User: A phenylalanine on a surface helix is the most distinctive residue of this site, on a gene transfer agent family protein from Pseudomonadota.

The target sequence is: MSGSDTSATAVYEDLGGQRRKFQLSVGAIGELERRCNAGIGLILVRLSAHHFYAVDVLEPIRLGLVGGGLTPAEAEALMRFNVFERPLAEHIGLAARIVQASVSGVPEPGKSTTEGTSDPAAPATSPSSIPPAA

The starting minibinder is: SHAEEVAELAREFDEANRKVQKALAELREKAPEKVYEHYRRKAEGGKEYFEELLRKAAREGAGNEQLRKGLRLLLKLMRQLYRQIKEELRKAS

Computed backbone of the complex, before any changes:
Amino acid sequence: MSGSDTSATAVYEDLGGQRRKFQLSVGAIGELERRCNAGIGLILVRLSAHHFYAVDVLEPIRLGLVGGGLTPAEAEALMRFNVFERPLAEHIGLAARIVQASVSGVPEPGKSTTEGTSDPAAPATSPSSIPPAA
Amino acid sequence: SHAEEVAELAREFDEANRKVQKALAELREKAPEKVYEHYRRKAEGGKEYFEELLRKAAREGAGNEQLRKGLRLLLKLMRQLYRQIKEELRKAS
Repeated sequence: MSGSDTSATAVYEDLGGQRRKFQLSVGAIGELERRCNAGIGLILVRLSAHHFYAVDVLEPIRLGLVGGGLTPAEAEALMRFNVFERPLAEHIGLAARIVQASVSGVPEPGKSTTEGTSDPAAPATSPSSIPPAA
Repeated sequence: SHAEEVAELAREFDEANRKVQKALAELREKAPEKVYEHYRRKAEGGKEYFEELLRKAAREGAGNEQLRKGLRLLLKLMRQLYRQIKEELRKAS
């Protein structure tokens, strides 16, 4: 596996006739929350319940494209050609998967999204597993 | 040079847009209005953004790689749009 969260939080889907990578960087999560005026957990709830603002659908996709390696100009181009002129309902699922992946990882066989909490090197020797000895 | 690349992208985009506009005119006569409006709006949005990026390149210089990547992708997307419209025309004929 590459870096700790890279593959675990990336979503790959077709957009505009090509397979695209969507991934929210840590900075993109903050920007998403500012644009949606909500914490990422609430954004996910809104998407899951189909009670969303347009930005809850559009911004995860745009920011996901940037975090997936496209420049902001490239992401905007894809949004204009493939997203803005289609009903938002067509994109809710993608937006939700992008947000979900950033929160809890991408579902995989075997549920490997627990890599951050069940690391093999789980700090069995860490000072925090036993009261500080001094 | 980067300036030569931007100039070439602009010429190629203008050619691609002319092809799209000609295909849209034909689509309007042969397909439902909703289909025509769908493609017309995509073309309009793409052209508007391409022109915006060209203006930014003129102000900031052709050396901005992010702008050039955006221009290259917009050209590719406009060419894809042309192919999509031509496919719609085949279905309508």

How do they meet?

Advisor: Binder helices 2 and 3 lie against the target helix running from P72 to N82, which includes that phenylalanine, F81, and reach its flanking loops. All structures and outcomes here come from computation, not from experiment. Each round compares one binder replacement with the reference, the best design so far.

User: What does K to H at position 69 do?

Advisor: It ranks far worse. On helix 3, K69 lies against target T71 and E74, whereas the histidine variant has no reliable pose. Lysine's reach and positive charge probably suit the acidic E74.

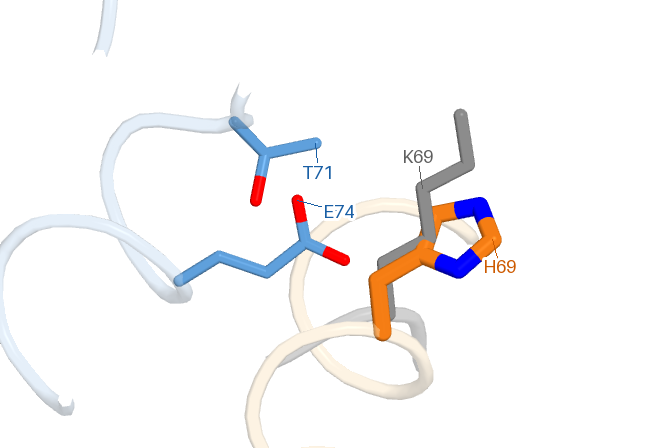
K to H at position 69 beside target T71 and E74, with the old side chain gray, the new one orange and target residues blue. Dashes in these pictures mark polar contacts in a single prediction; the text follows the consensus of the predictions, so the two can differ.

User: And G to I at position 70?

Advisor: Predicted binding is greatly reduced. G70 on helix 3 only grazes target A73 and E74, and with isoleucine the docking becomes uncertain. There may be no room for a branched side chain.

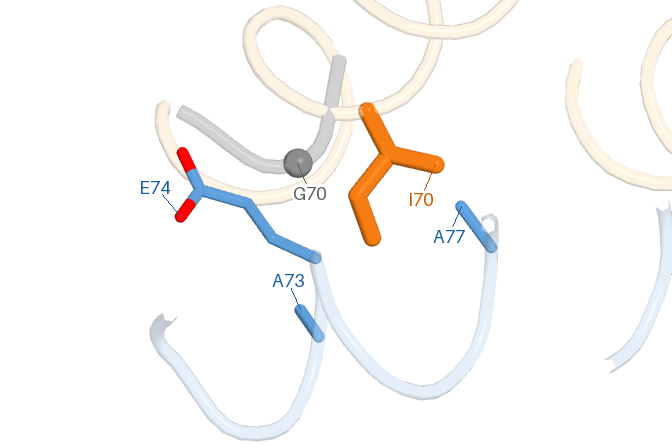
G to I at position 70, with target A73, E74 and A77.

User: How does L to V at position 73 fare?

Advisor: It comes out far behind in the prediction. The binder's L73 rests on target E74 and L78. Valine gives no dependable pose, perhaps because it is too short to reach them.

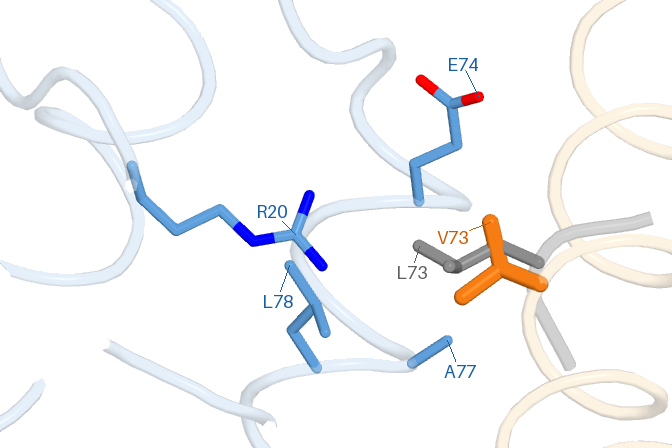
L to V at position 73, near target R20, E74, A77 and L78.

User: What about L to W at position 77?

Advisor: The modelled interface deteriorates sharply. L77 on helix 3 nestles among target A77, L78 and F81. Tryptophan is probably too bulky for this hydrophobic patch, and the binder's placement becomes unclear.

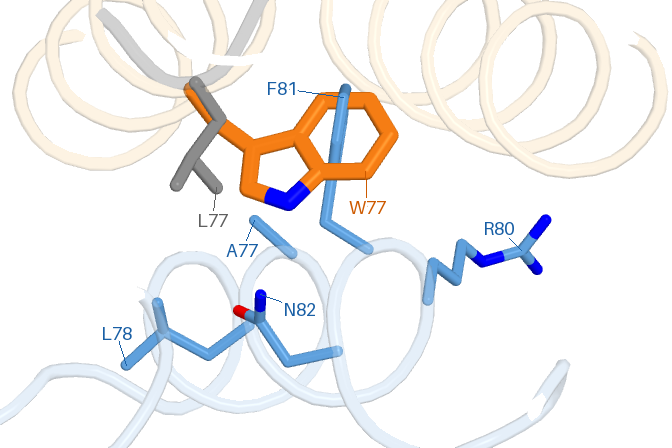
L to W at position 77, overlaid on the reference pose with target A77, L78, R80, F81 and N82.

User: G to S at position 46?

Advisor: It ranks worse. G46 on helix 2 brushes target F81, and the serine variant cannot be placed with confidence. Even a small polar side chain may crowd the ring.

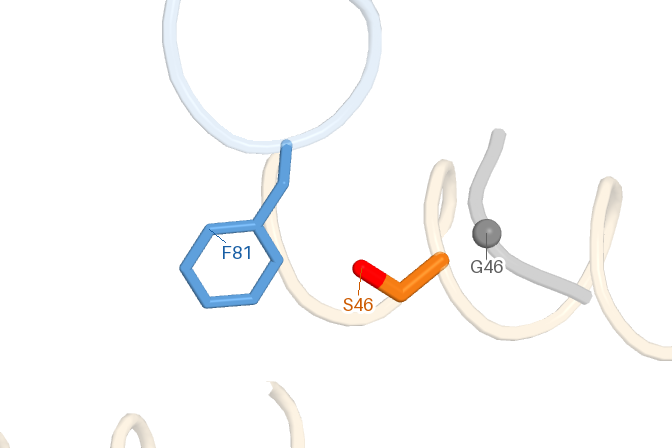
G to S at position 46, beside target F81.

User: What follows from L to K at position 81?

Advisor: Predicted binding is much reduced. L81 on helix 3 leans on target F81, while lysine leaves no convincing complex. A charged group is presumably a poor cover for that nonpolar surface.

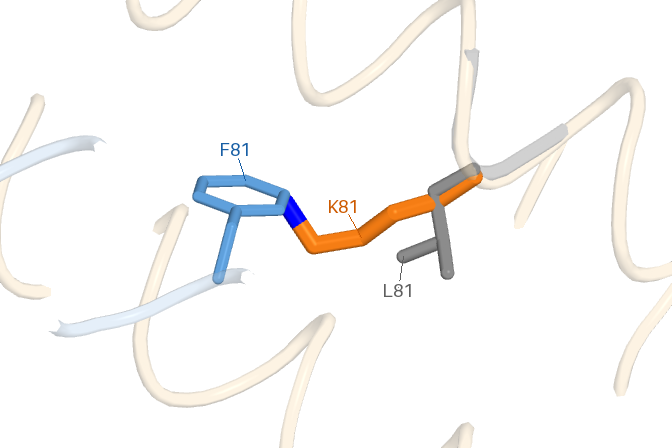
L to K at position 81, overlaid on the reference pose with target F81.

User: And A to L at position 57?

Advisor: This comes out ahead in the prediction and becomes the reference. Neither residue at this helix 2 position touches the target consistently, so contacts do not explain the gain. Leucine might improve the binder's internal packing.

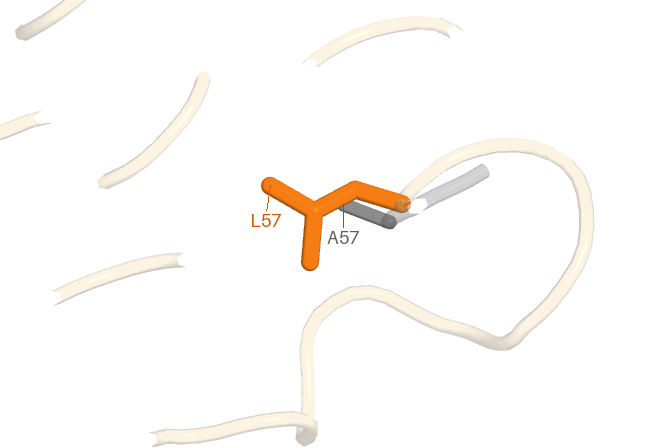
A to L at position 57, with no target residue near enough to draw.

User: What does L to Y at position 77 give?

Advisor: It ranks far worse than the new reference. Leucine's fit against target A77, L78 and F81 gives way to an uncertain pose. As with tryptophan, a large rigid ring seems the wrong shape.

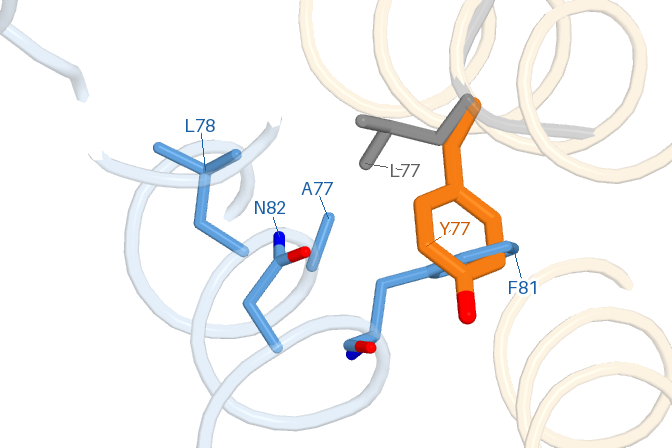
L to Y at position 77, overlaid on the reference pose with target A77, L78, F81 and N82.

User: How about L to A at position 53?

Advisor: The modelled interface deteriorates greatly. L53 on helix 2 meets target A73, and the alanine variant has no settled placement. Losing so much hydrophobic bulk may leave a gap at the interface or within the binder.

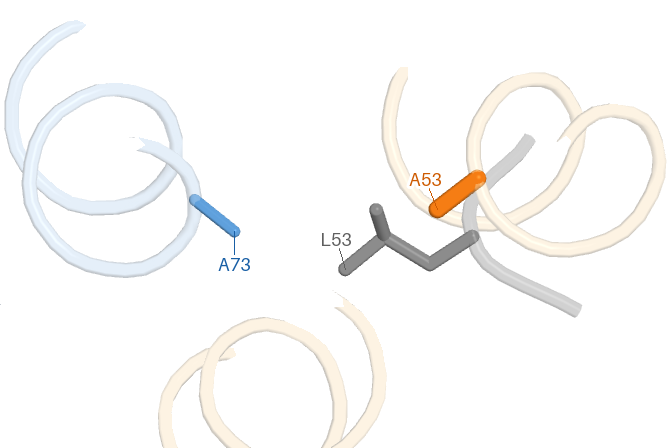
L to A at position 53, beside target A73.

User: L to V at position 77?

Advisor: It falls far behind in the prediction, with no trustworthy pose. Valine is hydrophobic but shorter and branches nearer the backbone, so it probably cannot span target A77, L78 and F81 as leucine does.

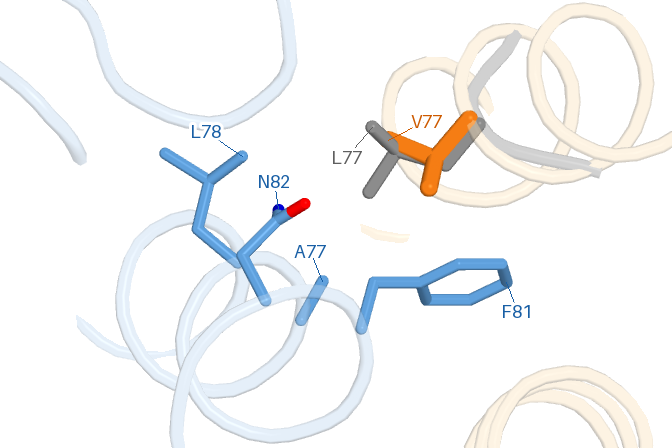
L to V at position 77, overlaid on the reference pose with target A77, L78, F81 and N82.

User: What happens with M to N at position 78?

Advisor: Predicted binding is reduced. Both side chains only skim target F81, so the contacts offer little explanation. Asparagine is more polar and a poorer helix former, which could unsettle helix 3.

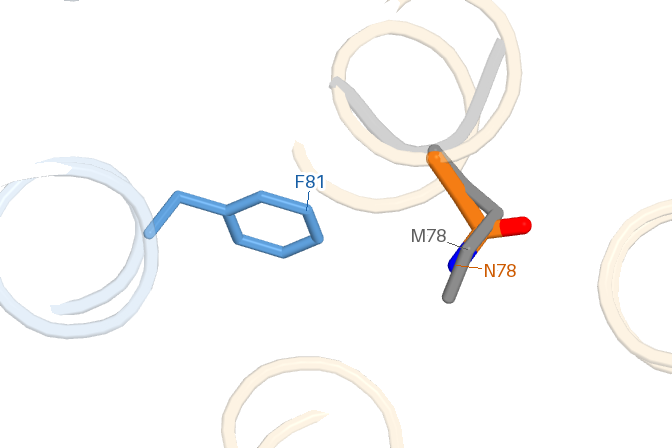
M to N at position 78, next to target F81.

User: And L to V at position 53?

Advisor: Predicted binding is essentially unchanged, and the reference keeps leucine. Valine loses steady contact with target A73, so that contact appears dispensable. Taken with the alanine round, this suggests that bulk here mainly supports the binder itself.

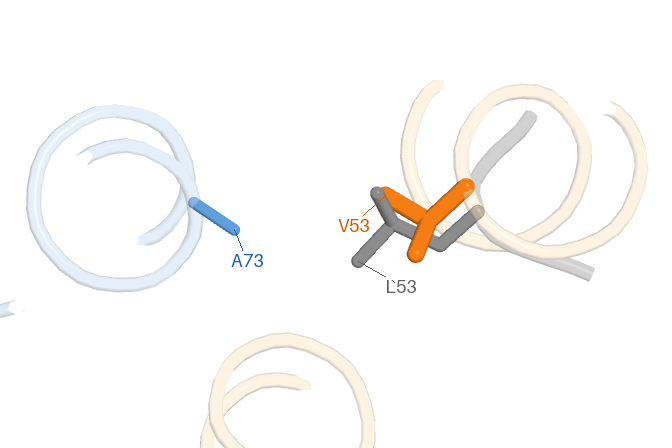
L to V at position 53, with target A73.

User: What does R to E at position 41 change?

Advisor: It ranks about the same and is not carried forward. R41 on helix 2 lies against target E85, which glutamate hardly touches. Tolerance of a reversed charge suggests that this pairing contributes little.

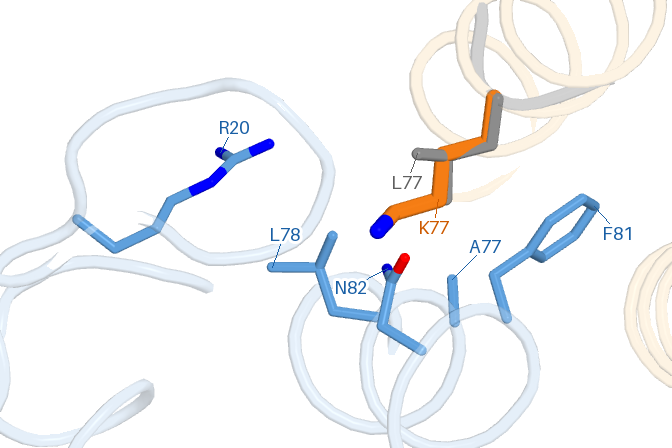
L to K at position 77, overlaid on the reference pose with target R20, A77, L78, F81 and N82.



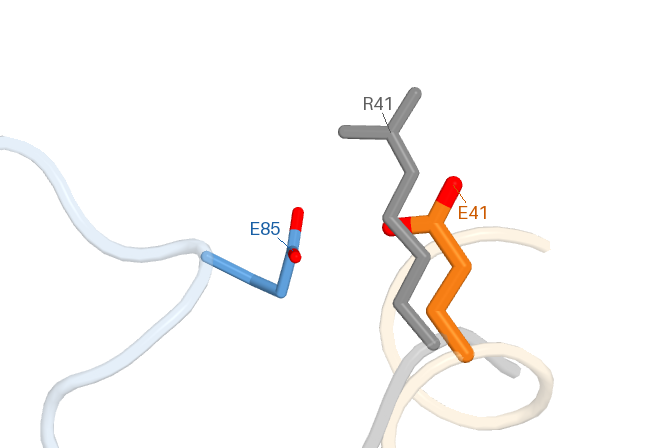
R to E at position 41, beside target E85.

User: How does L to K at position 77, the round just before that charge reversal, compare with the same reference?

Advisor: It ranks far worse and has no reliable pose. Where leucine meets target A77, L78 and F81, lysine would probably bury a charge among nonpolar side chains.

User: What about L to S at position 74?

Advisor: The modelled interface improves, and S74 joins L57 in the reference. L74 on helix 3 presses on target A77 and F81, while serine only brushes them, and binder Y49 gains a hydrogen bond to the backbone of target A73. The smaller residue may let the helices seat more favorably.

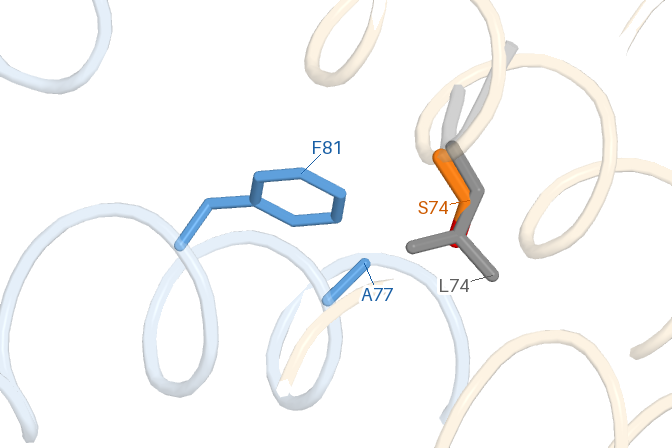
L to S at position 74, with target A77 and F81.

User: And L to V at position 81?

Advisor: Predicted binding is improved, so V81 enters the reference. By this round, binder L81 makes only glancing contact with target F81, whereas valine sits against it. Given the lysine result, a compact nonpolar side chain seems to suit this spot.

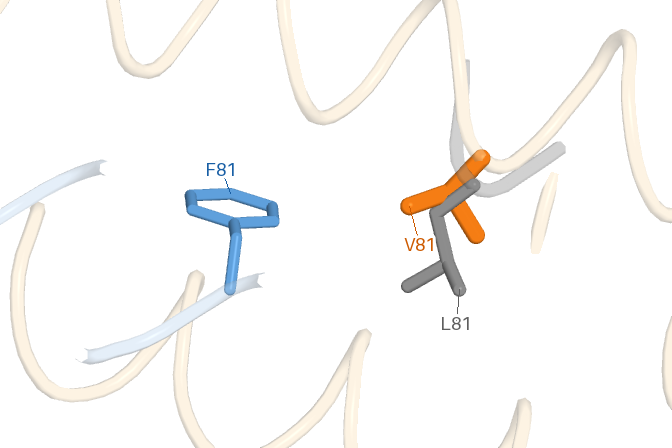
L to V at position 81, beside target F81.

User: How does Y to A at position 49 fare?

Advisor: It comes out far behind in the prediction. Y49 on helix 2 hydrogen bonds to the backbone of target A73 and lies across target E76, A77 and R80. Alanine offers neither the hydroxyl nor the broad ring, which likely explains its uncertain docking.

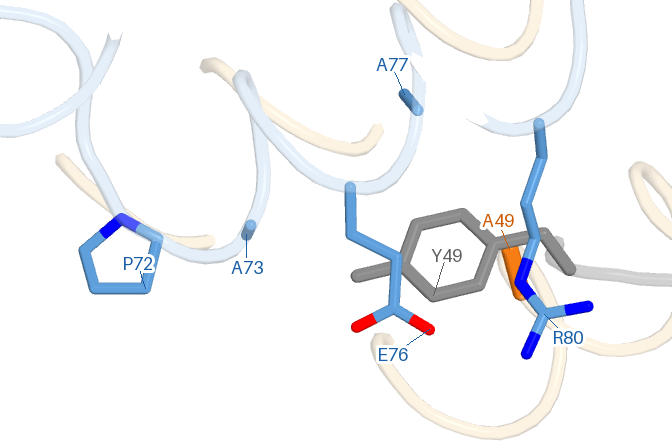
Y to A at position 49, with target P72, A73, E76, A77 and R80.

User: Y to Q at position 49?

Advisor: It also ranks far worse, without a dependable pose. Glutamine can form hydrogen bonds, but apparently cannot reproduce tyrosine's reach to target A73 or its coverage of the target helix.

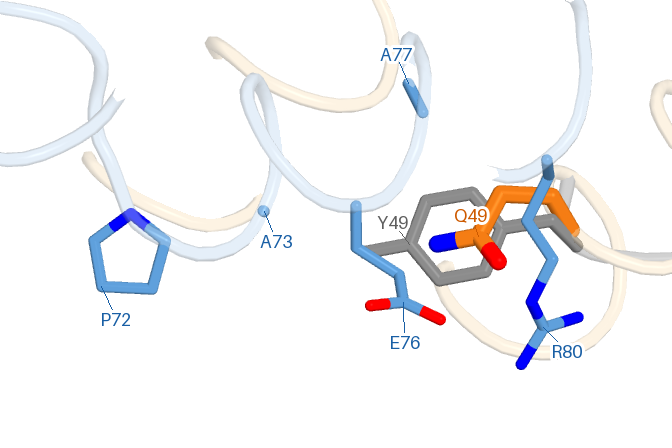
Y to Q at position 49, overlaid on the reference pose with target P72, A73, E76, A77 and R80.

User: What does Q to R at position 66 do?

Advisor: The modelled interface deteriorates severely. Q66 on helix 3 touches target T71 and P72, with a backbone hydrogen bond to T71 and another bond to the backbone of target A73. Arginine keeps only the packing against T71, probably because its longer, charged side chain fits the start of the target helix poorly.

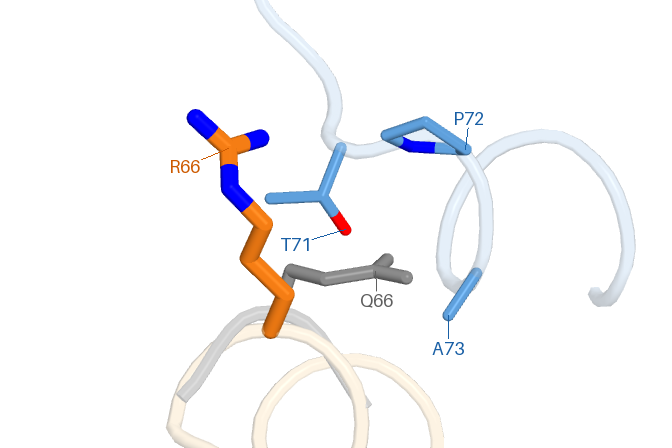
Q to R at position 66, near target T71, P72 and A73.

User: Which design is best overall?

Advisor: The one combining A to L at position 57, L to S at position 74 and L to V at position 81. It ranks far better than the start, and its interface is confidently predicted.

Its sequence is: SHAEEVAELAREFDEANRKVQKALAELREKAPEKVYEHYRRKAEGGKEYFEELLRKLAREGAGNEQLRKGLRLSLKLMRQVYRQIKEELRKAS

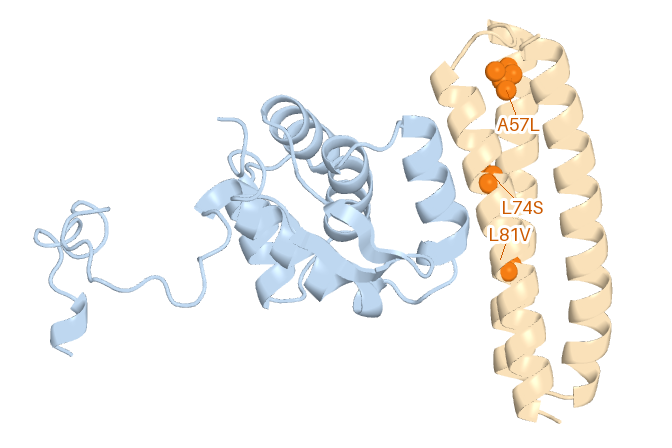
The whole final complex, with the target pale blue, the binder pale orange and side chains that differ from the start as orange spheres.

User: What does this target want from a binder?

Advisor: The predictions favor closely fitted nonpolar side chains over target A77, L78 and F81: leucines at binder positions 73 and 77, methionine at 78 and valine at 81. Around these, they favor binder Y49 and Q66, both hydrogen bonded to the target's backbone, and K69 beside target E74. They also prefer small residues at binder positions 46, 70 and 74, and some hydrophobic bulk at 53 and 57, while position 41 accepts either charge tested.

On the binder, they argue against enlarging the two glycines, putting lysine at 77 or 81, shortening L73 or L77, placing a large aromatic ring at 77, removing the ring at 49, or using arginine at 66.